Interviewer: The target is the DUF1853 domain-containing protein from Synechococcus elongatus.

Target sequence: MSSSASLIWPRELADVLWLLQSPAIIRRDRYPLVGDARLYLAGRQLRAQWQDQDRDRLAAEAAAWVAAQPRTYKLGIRAEALLVWALRQLPRFRLLAHQLQLRDGSTCLGELDFLIEDRALGRYEHWELALKFFGWSGEQWIGPDSKDQLTQKLERMQGRQLSLSQTPAFQQWLQQHHPAATAGPWQRRLLSRGFAFIPWGMPFPNSQQEVSLQAQQGWLVHRDRLPPTTVFPFVHGWVSLPRELWMSRYVHDRDRHGCLAAAASLQELEAIAPQDAAQLVVGLGVGGVEVTRGFLVHSHWPLVAI

Starting binder: DIVKKIFLQFDKEELRELKKSILEEYLRDYLRNKFYDIFSDEIVKELFKELLEEIEENGIEID

Backbone model:
Amino acid sequence: MSSSASLIWPRELADVLWLLQSPAIIRRDRYPLVGDARLYLAGRQLRAQWQDQDRDRLAAEAAAWVAAQPRTYKLGIRAEALLVWALRQLPRFRLLAHQLQLRDGSTCLGELDFLIEDRALGRYEHWELALKFFGWSGEQWIGPDSKDQLTQKLERMQGRQLSLSQTPAFQQWLQQHHPAATAGPWQRRLLSRGFAFIPWGMPFPNSQQEVSLQAQQGWLVHRDRLPPTTVFPFVHGWVSLPRELWMSRYVHDRDRHGCLAAAASLQELEAIAPQDAAQLVVGLGVGGVEVTRGFLVHSHWPLVAI
Amino acid sequence: DIVKKIFLQFDKEELRELKKSILEEYLRDYLRNKFYDIFSDEIVKELFKELLEEIEENGIEID
Repeated sequence: MSSSASLIWPRELADVLWLLQSPAIIRRDRYPLVGDARLYLAGRQLRAQWQDQDRDRLAAEAAAWVAAQPRTYKLGIRAEALLVWALRQLPRFRLLAHQLQLRDGSTCLGELDFLIEDRALGRYEHWELALKFFGWSGEQWIGPDSKDQLTQKLERMQGRQLSLSQTPAFQQWLQQHHPAATAGPWQRRLLSRGFAFIPWGMPFPNSQQEVSLQAQQGWLVHRDRLPPTTVFPFVHGWVSLPRELWMSRYVHDRDRHGCLAAAASLQELEAIAPQDAAQLVVGLGVGGVEVTRGFLVHSHWPLVAI
Repeated sequence: DIVKKIFLQFDKEELRELKKSILEEYLRDYLRNKFYDIFSDEIVKELFKELLEEIEENGIEID
């Protein structure tokens, strides 16, 4: 019931459930992660609470909250806003702050995504959201437009963003706003969500890389070398997703208004899709529900191109 | 290899927190999200049985 397969949630609620209940994409033996079990339980609890409520009203409340936050046209900021809205409904978690601008006097040290009390574990946590959609180049994980290296992004988050909660300025802020939390204990965690994209025909990479085998996966193809239609026998249509639809599983009747018209084939979709960026595309099965997803990348990917 | 992937996703305390019924639901969601709707209920139940065996073999007790 956590996916769109058996019950269709409004988009905002589906995205909340995906953020909580999808598996981390980063290896837990490489980075300090928010554990998947308690977030899965949190999603279960929200589903139970929501089943007795008007789902369209809840979705409108989530949408209104997101619209009231700055810069939520950026997917990561939208995801943070949805998580704030969700966390406030969960008795287990107390949100002490979100998007906290930490200052040392007049100097801004940086921004902390979430400060959380986990009442079941009896501790406080600093979370930084890592929402990533990365493809395997054969050597490393990089963005579908070849701009970002996953390892570099994660090292920066661990070394810079997560360290903000280990500063004297942070302790001073806690003493002023949440004095009961100053004794801690405090932990620092990445909240890891997203998709891993594997070039068509390649196996998931073995060791010596940071993406978890449990990660949700899609395929990746060069847009001048598309696989034949016969490879996808159960696909009845194709849609290119705008970025705000990259999270939860696509459902055509719910989501189509943000998209170009569905194409009959991947080749037809490629011909009409924008050429200036990689395209996340979904194949639609019976009922217009996503049954596969992948990136169409430029012909020279993973090289930096244009 | 699915069972081992899910077993390794959680530490002992997480497995205890999830309990048997929730862990079966998790497996079902995981399979649906990763492989869409290709697994029958009977196959899911077989895989869950294997997951419980893996947990027991590692000395972990869950409800």

Designer: Every structure and outcome here comes from computer prediction, not from laboratory measurement.

Interviewer: What does Q9S+I22V+D29F do to the binder?

Designer: Predicted affinity falls sharply. The shorter S9 loses glutamine's hydrogen bond to target D36, and V22 no longer reaches target L41. F29 still lies against target Y40 but cannot hydrogen-bond to it as aspartate does. The starting design remains the incumbent.

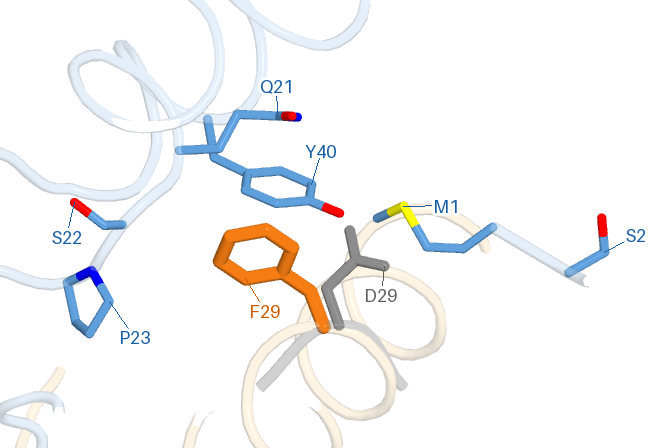
D29F near target Q21, S22 and Y40, with the old side chain gray, the new one orange and target residues blue. Each close-up shows one of several predicted models, with close polar atoms joined by dashes; only those that persist from model to model count as bonds in the text.

Interviewer: What about D11E+E17R+R32K?

Designer: It is expected to hurt badly, and no reliable pose emerges. In the incumbent, D11 and E17 form salt bridges with target R28 and R92, while R32 rests on target A5. Putting arginine opposite R92 may cause repulsion, though that swap isn't isolated.

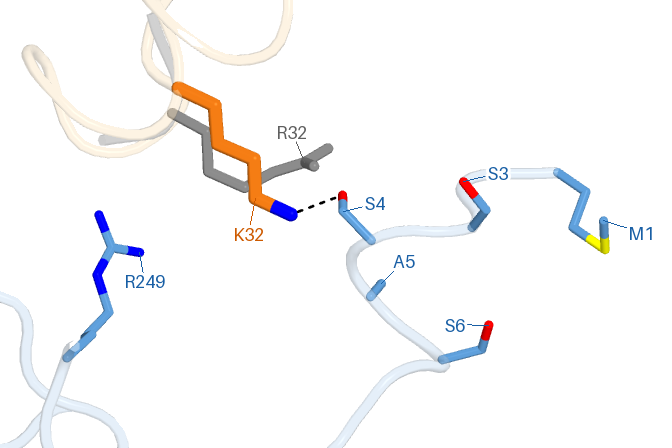
R32K near target S4, A5 and R249.

Interviewer: And D29F+Y30H+D37N?

Designer: Predicted affinity drops steeply, with the binder's placement uncertain. These swaps in and just after the third helix replace a hydrogen bond partner for target Y40, a ring against target Q214, and the charge paired with target R249.

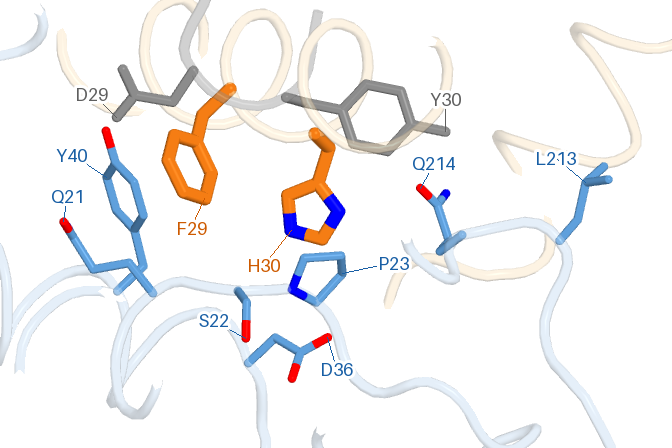
D29F and Y30H near target P23, Y40 and Q214.

Interviewer: How does D29N+N33T+K34Y fare?

Designer: This is expected to hurt a great deal. N29 keeps the hydrogen bond to target Y40, and T33 settles against target Q216. But Y34 cannot reproduce lysine's hydrogen bonds to the backbone of target L213 and A215, and salt bridges to target R47 and R249 also disappear.

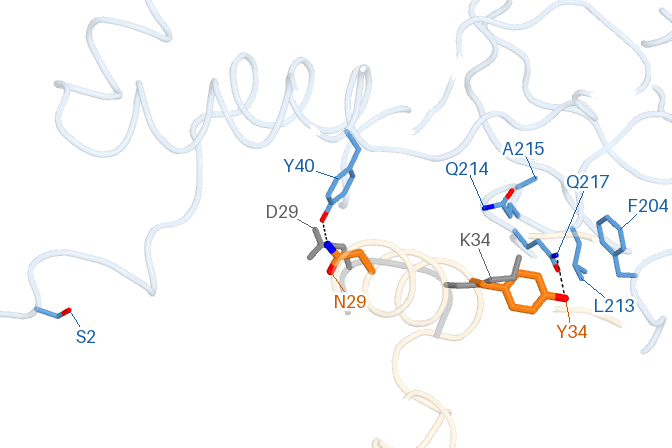
K34Y and D29N near target Y40, L213 and A215.

Interviewer: What happens with Q9R+F10L+L18I?

Designer: There is a large fall in predicted affinity. R9, in the first helix, loses the hydrogen bond to target D36 and brings positive charge near target R27. In the loops, L10 gives up packing on target D36 and A37, and I18 leaves target L41 and only grazes A37.

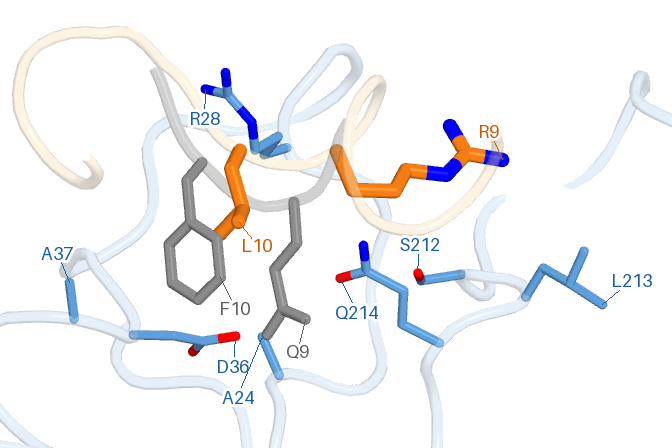
Q9R and F10L near target R28, D36 and A37.

Interviewer: Take Q9L+Y26H+Y30K.

Designer: Predicted affinity plunges, and the prediction settles on no clear arrangement. Leucine cannot make Q9's side-chain hydrogen bond to target D36, and the tyrosines that lie on target Y40 and Q214 are both replaced. Any of these losses could matter.

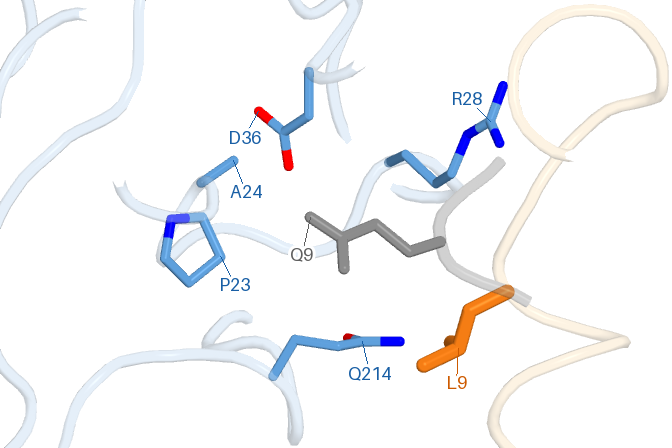
Q9L, laid onto the earlier design's pose, near target R28, D36 and Q214.

Interviewer: What of F10M+I22T+Y30I?

Designer: That is expected to hurt. T22 trades contact with target L41 for a hydrogen bond to target R44, and I30 still meets target Q214. M10 leaves target D36 and A37, while binder E14 loses its bonds to target R28 and the D36 backbone.

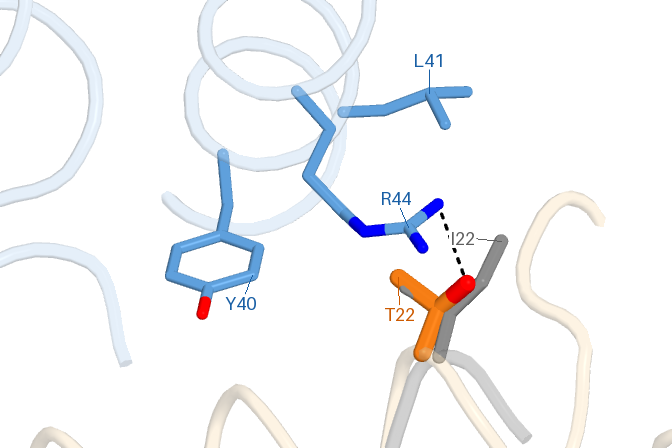
I22T near target Y40, L41 and R44.

Interviewer: And K5Y+E17D+E25K?

Designer: Predicted affinity falls a long way, without a dependable pose. In the incumbent, K5 lies against target L213, E17 pairs with target R92, and E25 with target R44 and R47. Lysine facing those last arginines is a plausible culprit, though the shorter D17 might also miss its partner.

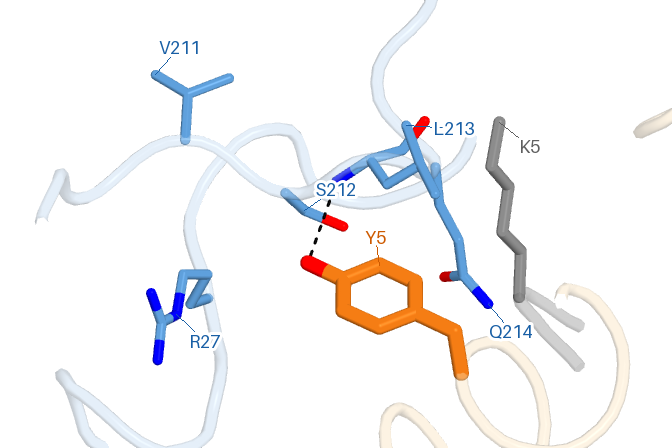
K5Y near target R27, L213 and Q214.

Interviewer: Where does Y30H+N33T+D37N land?

Designer: Predicted affinity falls, and the binder shifts. H30 and T33 both gain contact with target P23. The neutral N37 exchanges the salt bridge to target R249 for a hydrogen bond to the target's Q217 backbone and packing on T292. The new contacts apparently don't compensate.

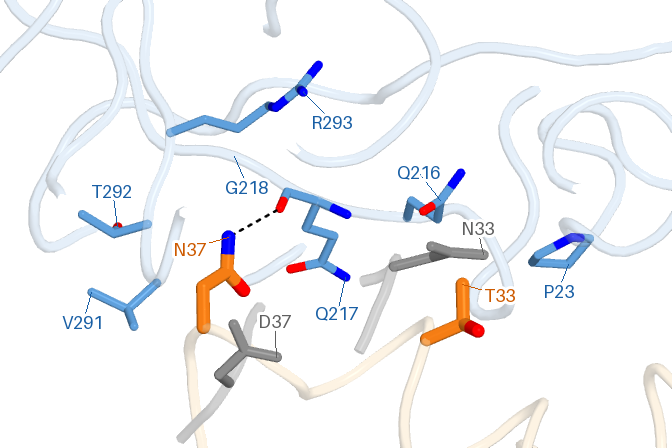
D37N and N33T near target P23, Q216, Q217 and T292, with the old binder laid onto the new pose.

Interviewer: How about F10M+E17M+I43E?

Designer: The combination is expected to hurt. M17, in the second helix, touches target R38 and L121 but has no charge to pair with R92. M10 swaps packing on target D36 and A37 for a backbone hydrogen bond to R28. Position 43 makes no lasting target contact before or after.

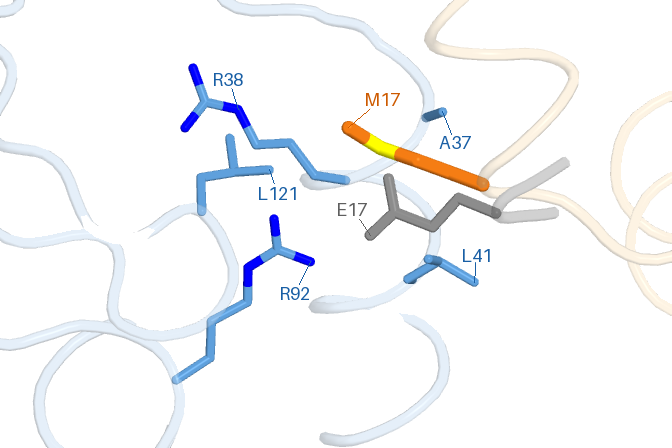
E17M near target R38, R92 and L121.

Interviewer: What does E14N+I22V+Y26F do?

Designer: Predicted affinity declines sharply. V22 and F26 keep their predecessors' packing around target Y40. N14 stays beside target A37 but loses the salt bridge to R28 and the hydrogen bonds to the D36 and A37 backbone. That suggests this spot prefers a carboxylate, a good acceptor for backbone NH groups.

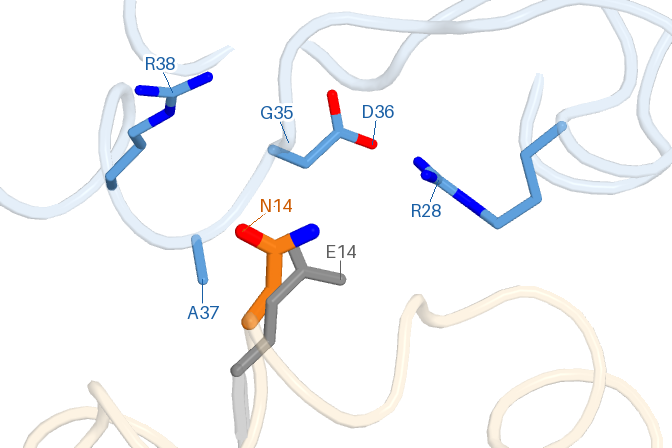
E14N near target R28, G35, D36 and A37.

Interviewer: And E14L+D29N+K34I?

Designer: It is expected to hurt severely, leaving no trustworthy pose. E14 and K34 both hydrogen-bond to the target's backbone in the incumbent, which leucine and isoleucine side chains cannot do. N29 also removes the charge beside target Y40. The starting design is still the incumbent.

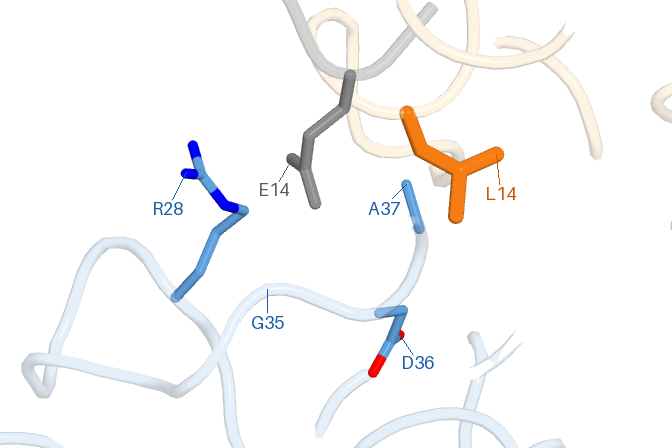
E14L near target R28, D36 and A37.

Interviewer: What about D11Y+L18F+I22S?

Designer: Predicted affinity rises, and this candidate becomes the incumbent. Y11 gives up the salt bridge to target R28, instead lying against R28, L33 and G35 and hydrogen-bonding to the L33 backbone. F18 keeps leucine's contacts with target A37 and L41, while the small S22 touches only target R44. Binder L8 and F10 gain backbone hydrogen bonds to target R28. A closer fit along this target loop may explain the gain, but no swap can be credited alone.

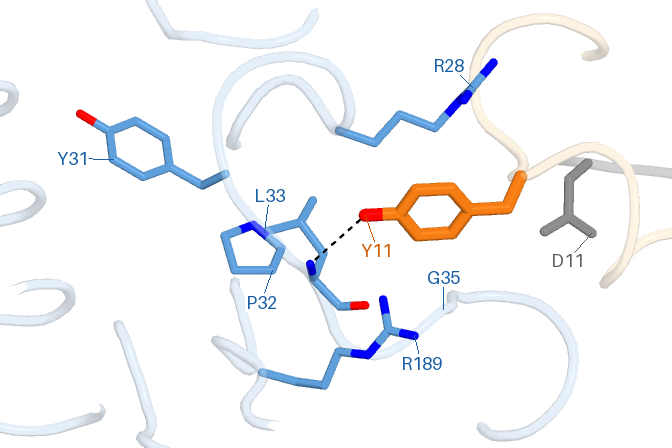
D11Y near target R28, L33 and G35.

Interviewer: On that incumbent, what does E25D+Y26K+D29T do?

Designer: Predicted affinity falls steeply, and the binder has no convincing placement. All these third-helix positions hydrogen-bond to target Y40 in the incumbent, and E25 also pairs with target R44 and R47. Losing a ring and an acid while adding lysine near those arginines may be too much.

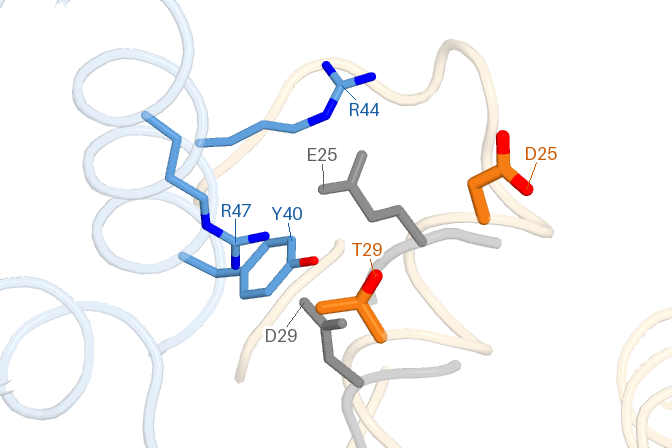
E25D and D29T, laid onto the earlier design's pose, near target Y40, R44 and R47.

Interviewer: And F10L+E14D+E25D?

Designer: This is expected to help, and the candidate becomes the incumbent. D14 preserves the hydrogen bonds to the backbone of target D36 and A37. D25 keeps the salt bridge to target R44 but not R47. L10 sheds packing on target D36 and A37 while retaining its backbone bond to R28. Binder Q9 turns from target D36 to the backbone of I26 and R28, which may contribute, though the contacts don't clearly explain the gain. F10L and E25D also appear in losing candidates, so context seems to matter.

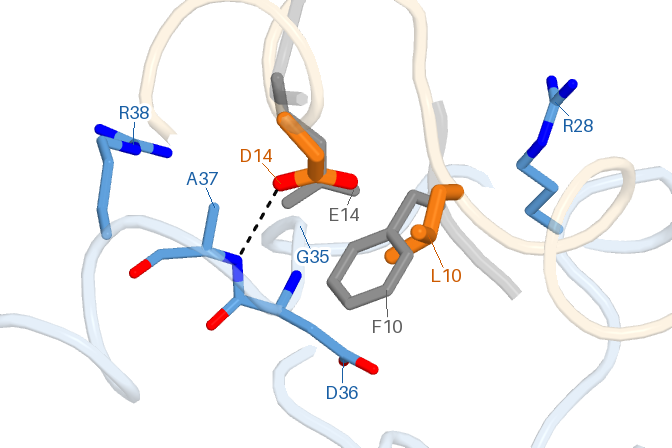
E14D and F10L near target R28, G35, D36 and A37.

Interviewer: Which design is best overall?

Designer: The one carrying F10L+D11Y+E14D+L18F+I22S+E25D, with a confidently modelled interface and higher predicted affinity than the start.

Final binder: DIVKKIFLQLYKEDLREFKKSSLEDYLRDYLRNKFYDIFSDEIVKELFKELLEEIEENGIEID

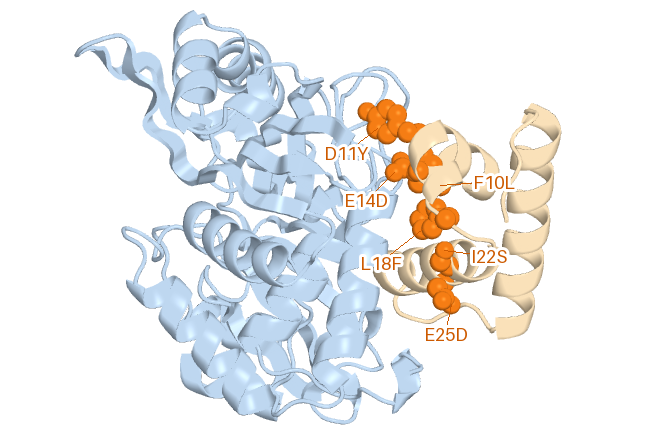
The whole final complex, with the target pale blue, the binder pale orange and side chains that differ from the start as orange spheres.

Interviewer: What does this target want from a binder?

Designer: The predictions favor a close fit along the target's I26 to A37 stretch: glutamine at binder position 9, backbone hydrogen bonds from positions 8 to 10, tyrosine at 11, an acid at 14 and a hydrophobic residue such as phenylalanine at 18. They favor acids at 17, 25, 29 and 37, facing target R92, R44, Y40 and R249. Binder Y26 and Y30 lie on target Y40 and Q214, K34 bonds to the target's L213 backbone, and Y36 meets target E290 to T292. Smaller side chains can be tolerated at 10 and 22.

Avoid adding positive charge near the target's arginines, neutralizing the acids at 14, 17, 29 or 37, or removing the hydrogen-bonding side chains at 9 and 34. Because swaps always come in groups, each of these preferences is an inference.